# Side-chain substitutions in a minibinder against a DsrE/DsrF-like protein

The target is a DsrE/DsrF-like family protein from the Terrabacteria group.

Target sequence: MAKIAFWITAGPDQPLKALSGLRLAQRLRTTRDQKDVQVYLFGPGVGLTTDSNPQIQEVLKDLREAAVPVHACPANVKQLGLDEAAVLATGVALRPAGEVLLELVDQGYQVVGV

Starting binder sequence: HLEEEGERSAAEAIEEVFRDMYREARELLEEANATGDEEAAFAAQEQAYELAYVREILLELRARRLA

Predicted structure:
């Protein structure tokens, strides 16, 4: 079974690109029973967490309900001026990008940039 | 060789999802054409844009394997 991580840098200014990655992750988990799927939000992609677009918020909720891990870069939360409490309230965990990338490589994940 | 029976590539898994999404978009378009339903036509168009991004992901993954 493949191990797939979506490294998402597409932010709210590219909603169809961001949605394509998020929905792909969700569909892999929910329709194809792909167990080793996770999402990492980096750079502008961290802005997806608190964006008002209802389609983005719906798919983030679906990912949370499907138990797909969604992590985001804490440095980018600060750099983007986002409310950390609001980010955490979405169910997203904050983990440094370097740490997550090394773990993904060590665990044999195929990292897919979006 | 024992790992081959239980493993499939990321590209294969994503391709399965791509085919599902493509089928859904085709069905929405056929429904829109048959009924004149503008909402169904719009939904089919949005899914087609998402499919284009998924196709680019598949092309990249396949290129990694051929390199």
């Amino acid at each position: 079974m493949a191990k797939i991580a979506f490294w998402i840098t597409a932010g709210p200014d590219q909603p169809l690109k961001a949605l394509s990655g998020l929905r792909l992750a969700q569909r892999l988990r929910t329709t194809r029973d792909q167990k080793d799927v996770q999402v990492y939000l980096f750079g502008p992609g961290v802005g997806l967490t608190t964006d008002s677009n209802p389609q983005i918020q719906e798919v983030l909720k679906d990912l949370r309900e499907a138990a797909v891990p969604v992590h985001a870069c804490p440095a980018n939360v600060k750099q983007l001026g986002l409310d950390e409490a609001a980010v955490l309230a979405t169910g997203v965990a904050l983990r440094p990008a370097g740490e997550v990338l090394l773990e993904l490589v060590d665990q044999g994940y195929q990292v897919v940039g979006v | 060789h024992l790992e081959e029976e239980g493993e499939r590539s990321a590209a294969e898994a994503i391709e399965e999802v791509f085919r599902d999404m493509y089928r859904e978009a085709r069905e929405l378009l056929e429904e829109a054409n048959a009924t004149g339903d503008e909402e169904a036509a719009f939904a089919a168009q949005e899914q087609a844009y998402e499919l284009a991004y998924v196709r680019e992901i598949l092309l990249e993954l396949r290129a990694r394997r051929l390199a």

All structures and outcomes here are computed predictions, with no laboratory measurement behind them.

1. The first candidate makes A10→L, I14→L and E16→K in the first helix of the parent sequence, meaning the best binder so far. A10 rests against target I4 and Q110, I14 against target L24 and L28, and E16 against target R32. The set is predicted to weaken binding greatly, and no reliable binding geometry emerges. The leucines may fit poorly, or lysine may repel the arginine, but their effects cannot be separated.

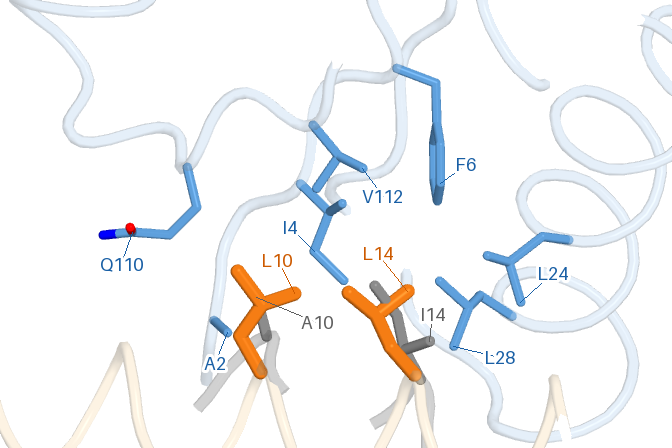
A10→L and I14→L near target I4, L24, L28 and Q110, with old side chains gray, new ones orange and target residues blue. Here and below, any dashes link polar atoms that lie close in one sampled model; some don't hold up in repeat predictions, and the text doesn't count them.

2. D20→R replaces a first-helix aspartate that forms a salt bridge with target R32. The modelled interaction gets much weaker, and the binder's placement becomes uncertain. Reversing the charge probably turns attraction into repulsion.

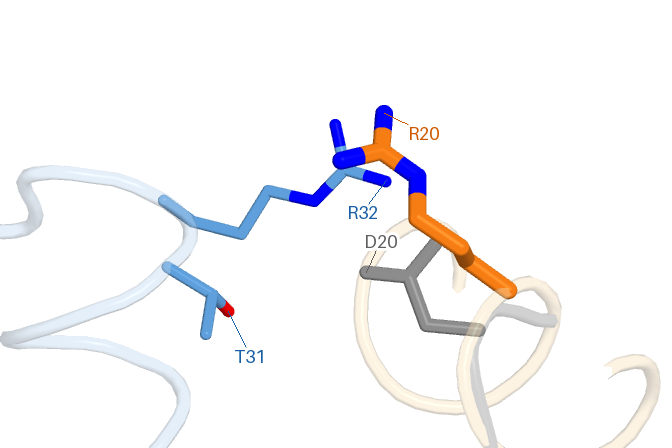
D20→R, overlaid on the parent's pose, beside target T31 and R32.

3. R8→K changes a loop residue with no consistent target contact, while L61→P changes a second-helix residue lying against target Q110. This candidate scores far below the parent sequence and cannot be positioned reliably. Proline is the likelier cause because it interrupts helical hydrogen bonding, although neither substitution is tested alone.

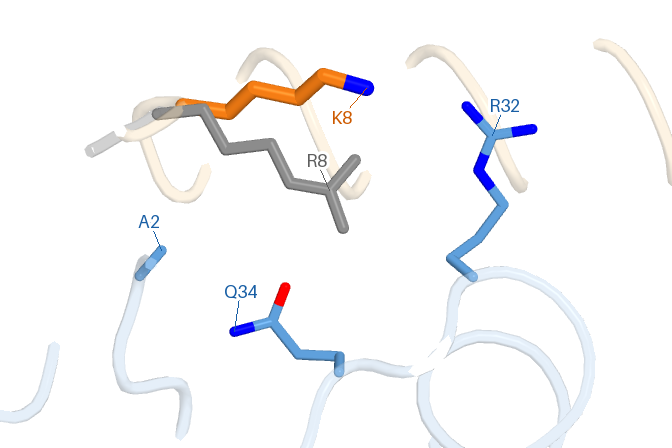
R8→K with target A2, R32 and Q34.

4. E24→V exchanges the first-helix glutamate that pairs with target R27. Predicted binding weakens sharply, leaving the arrangement of the complex unresolved. Valine is short and uncharged, so loss of the salt bridge is a plausible explanation.

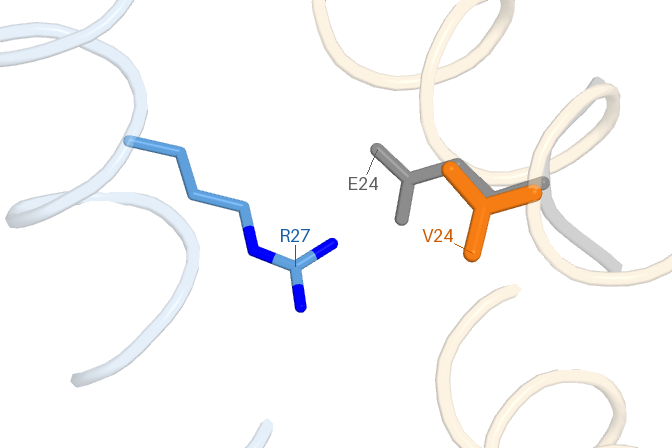
E24→V beside target R27.

5. G6→I, A13→S and Y53→Q come together. Loop residue G6 has no regular partner, A13 in the first helix grazes target I4, L28 and Q34, and Y53 in the second lies across target L16, K17 and S20. The candidate scores far below the parent sequence, with no dependable model of its contacts. Losing the aromatic ring may cost packing, but the other changes could also contribute.

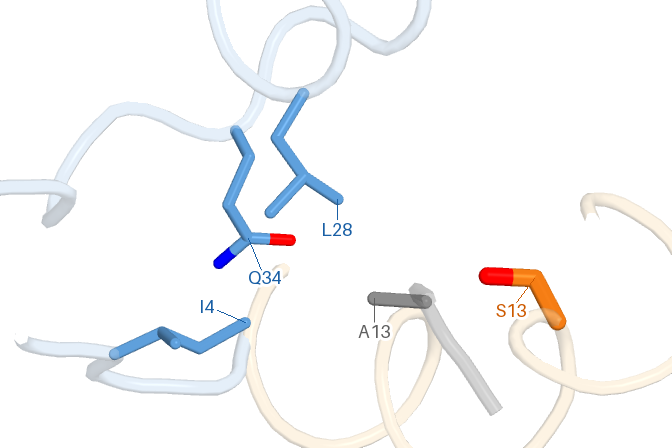
A13→S, overlaid on the parent's pose, near target I4, L28 and Q34.

6. The next candidate combines R8→M, E16→V and Y53→F. R8 lacks a steady partner, E16 touches target R32, and Y53 covers target L16, K17 and S20. The modelled interaction gets weaker. M8 stays unengaged and V16 still meets target R32, while F53 shifts to target S20, G21 and V114. Binder I14 gains contact with target I4, but D20 loses its salt bridge to target R32, which may account for part of the decline.

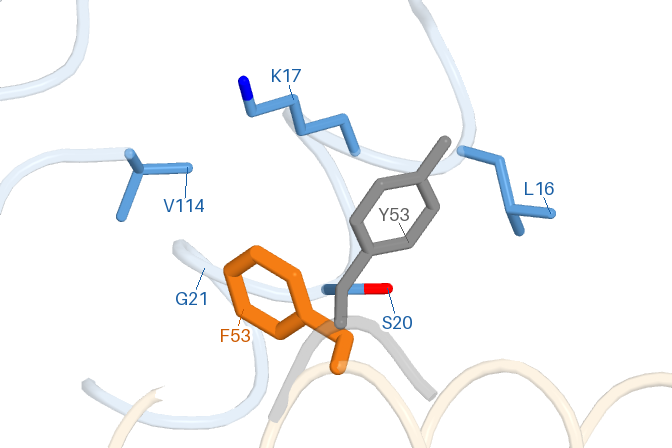
Y53→F among target L16, K17, S20, G21 and V114.

7. I57→T alters a second-helix residue seated against target V112. The substitution is predicted to weaken binding severely, and the binder has no trustworthy placement. Threonine keeps the branched shape but is smaller and more polar, which probably suits this hydrophobic patch poorly.

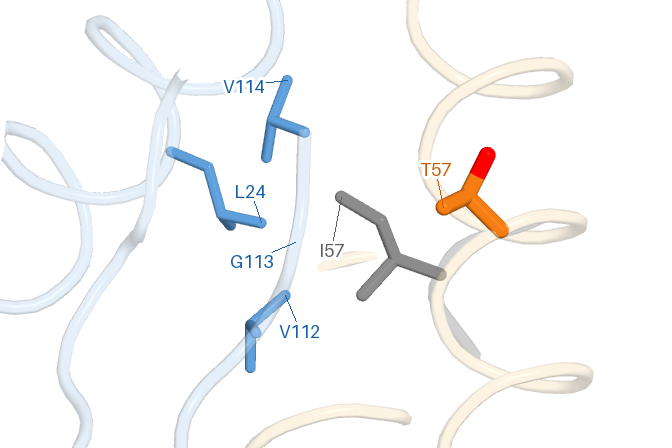
I57→T, overlaid on the parent's pose, near target L24, V112 and V114.

8. D20→S puts a small, neutral residue in place of the aspartate paired with target R32. This candidate scores below the parent sequence. The serine makes no lasting target contact, although binder V17 now touches target R32. The penalty is milder than for D20→R, consistent with losing an attraction without adding a repulsion.

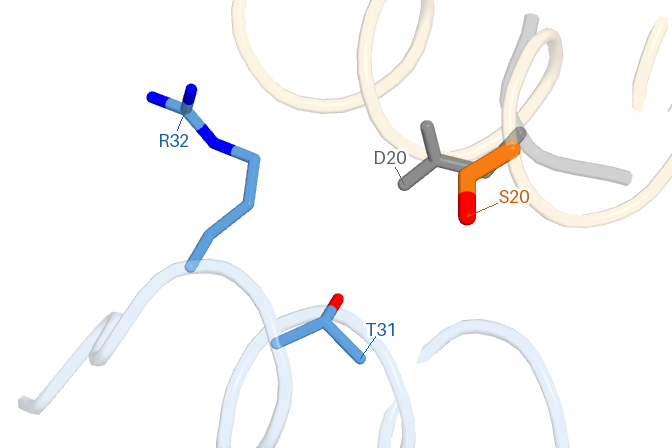
D20→S beside target T31 and R32.

9. R8→Q, E24→F and I57→F change, respectively, the unengaged loop position, the salt-bridge partner of target R27 and the residue against target V112. The modelled interaction becomes far weaker, and the new contacts cannot be assigned with confidence. Like valine, phenylalanine at position 24 removes the negative charge, which may be enough to explain the result. A rigid ring at position 57 might also fit badly.

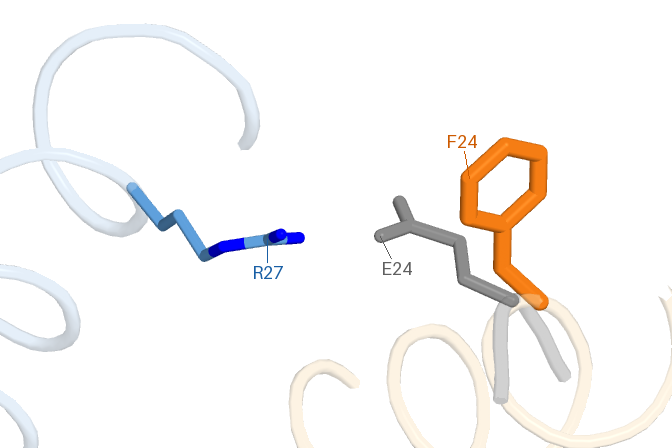
E24→F, overlaid on the parent's pose, beside target R27.

10. R8→N accompanies I14→Y and D20→N. R8 has no stable contact, I14 sits against target L24 and L28, and D20 pairs with target R32. Together they are predicted to weaken binding greatly, and no convincing complex results. Asparagine cannot preserve the salt bridge, and tyrosine may crowd the target's leucines.

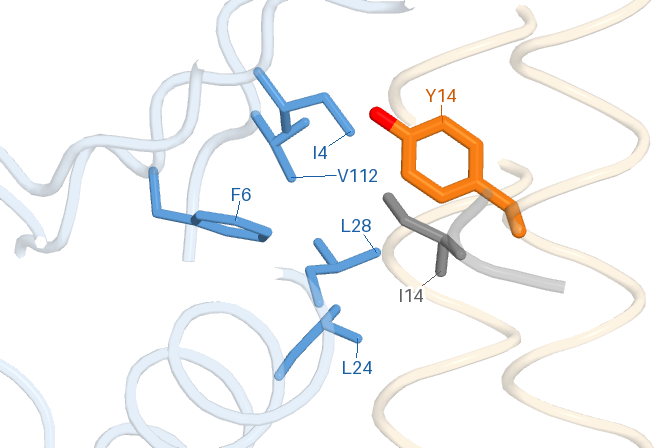
I14→Y, overlaid on the parent's pose, near target I4, F6, L24 and L28.

11. This candidate carries A13→V, E50→S and Y53→L. A13 lightly brushes target I4, L28 and Q34. On the second helix, E50 touches target S20 and forms a salt bridge with target R23, while Y53 meets target L16, K17 and S20. The result scores far below the parent sequence, with its geometry uncertain. Removing both a charge pair and a broad ring plausibly loosens the second helix's hold.

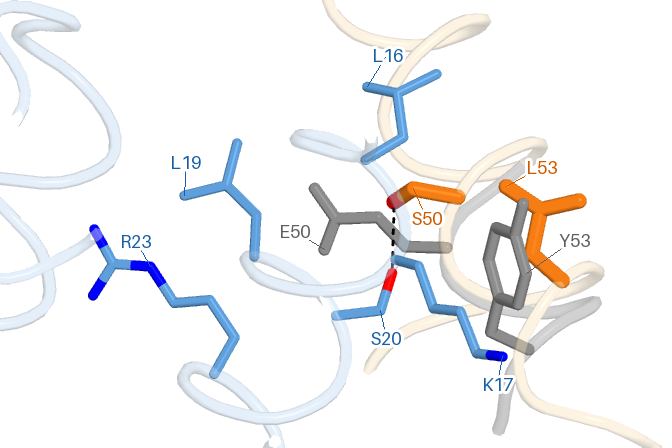
E50→S and Y53→L near target L16, K17, S20 and R23.

12. R65→E reverses a charge near the end of the second helix, where the arginine has no persistent target contact. The modelled interaction gets stronger, and this candidate replaces the starting design as the parent sequence. E65 also lacks a steady partner here, although binder E7 now touches target M1. The contacts do not readily explain the gain; a more negative binder may better complement this arginine-rich surface.

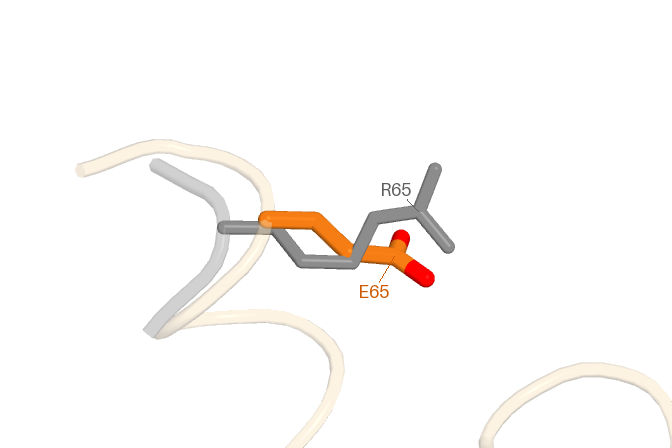
R65→E, with no target residue near enough to draw.

13. A13→L and Y49→I are made together. A13 only skims target I4, L28 and Q34, while Y49 in the second helix leans on target L16. The pair is predicted to strengthen binding, and both are carried forward. L13 lies against target R32, binder E16 loses its packing against that arginine, and I49 keeps the contact with target L16. Leucine may fill space that alanine leaves open, though either substitution could supply the gain.

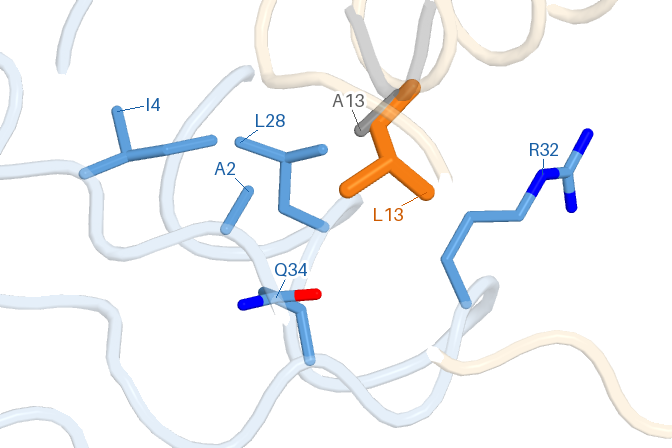
A13→L near target I4, L28, R32 and Q34.

14. R26→Q, V54→I and I57→M span both helices. In the current parent sequence, R26 has no consistent partner, V54 touches target L24, and I57 touches target L24 and V112. The candidate scores above the parent sequence and succeeds it. Q26 remains unengaged, I54 meets target S20 and L24, and M57 reaches target S20, V112 and V114, while binder Y53 loses contact with target S20. Longer aliphatic side chains probably fill this region better, but no substitution is isolated.

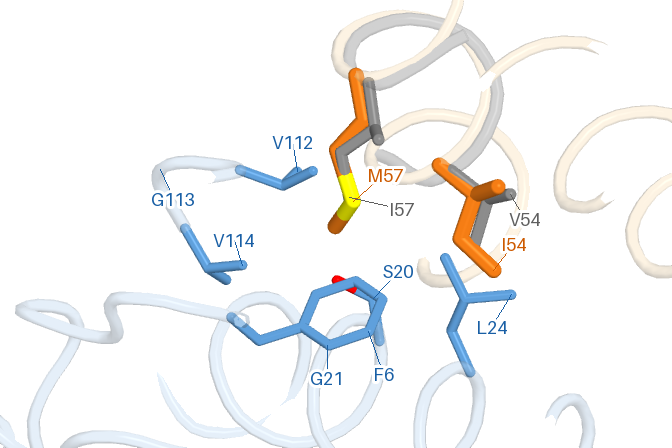
I57→M and V54→I among target F6, S20, L24, V112 and V114.

15. The next substitutions are I14→V, E31→R and R64→Q. I14 contacts target L24 and L28, and E31 in the first helix has no regular partner. R64 in the second hydrogen-bonds to target Q110 and the backbone of target V111. The modelled interaction grows stronger, so all three are kept. V14 and Q64 preserve their predecessors' contacts. Binder M57 adds target F6 and G21, E60 gains target V112, and A10 loses target Q110. Smaller side chains may let the helices settle closer, although the individual contributions are unknown.

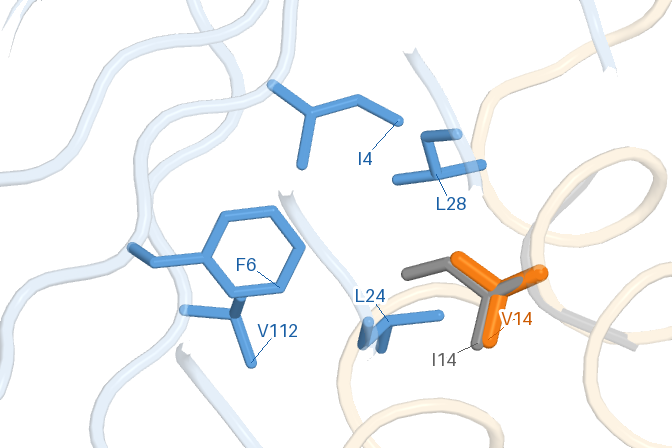
I14→V near target I4, F6, L24, L28 and V112.

16. V17→I enlarges a first-helix residue nestled against target L24, R27 and L28. Predicted binding is essentially unchanged, and the parent sequence keeps its valine. I17 retains those contacts and also reaches target R32, suggesting that extra bulk adds little where packing is already adequate.

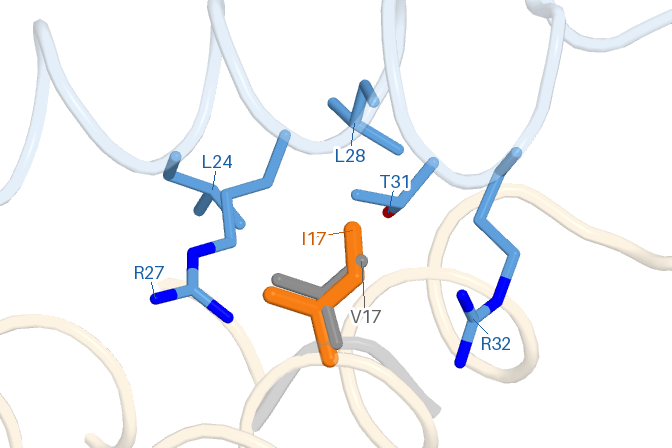
V17→I among target L24, R27, L28 and R32.

The best design overall is candidate 15, which carries A13→L, I14→V, R26→Q, E31→R, Y49→I, V54→I, I57→M, R64→Q and R65→E. It scores far above the starting design, and its interface is predicted with confidence.

Final binder sequence: HLEEEGERSAAELVEEVFRDMYREAQELLERANATGDEEAAFAAQEQAIELAYIREMLLELRAQELA

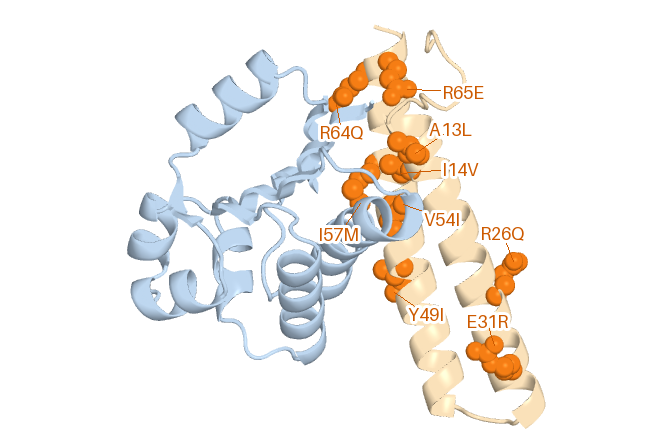
The final complex, with the target pale blue, the binder pale orange and side chains that differ from the start shown as orange spheres.

Against this target, the predictions favor acidic side chains facing its arginines: binder D20 with target R32, E24 with target R27, and E50 with target R23. Single substitutions support the first two pairings, whereas E50 is changed only in combination. In the final model, binder E16 also forms a salt bridge with target R32.

The predictions also favor well-fitted hydrophobic packing. Binder V14 and V17 cover target L24 and L28, L13 lies along target R32, and I54 meets target S20 and L24. Flexible M57 extends toward target F6, V112 and V114, while I49 and Y53 cover target L16. Near the end of the second helix, polar residues suit the target's strand: Q64 hydrogen-bonds to target Q110 and the V111 backbone, and E65 to target Q110 in the final model.

The clearest changes to avoid are removing the negative charge at binder position 20 or 24 and placing a small polar residue at 57. Proline at 61, aromatic rings at 14 or 57, and replacement of Y53 also appear unfavorable in the predictions, although that evidence comes only from combined substitutions.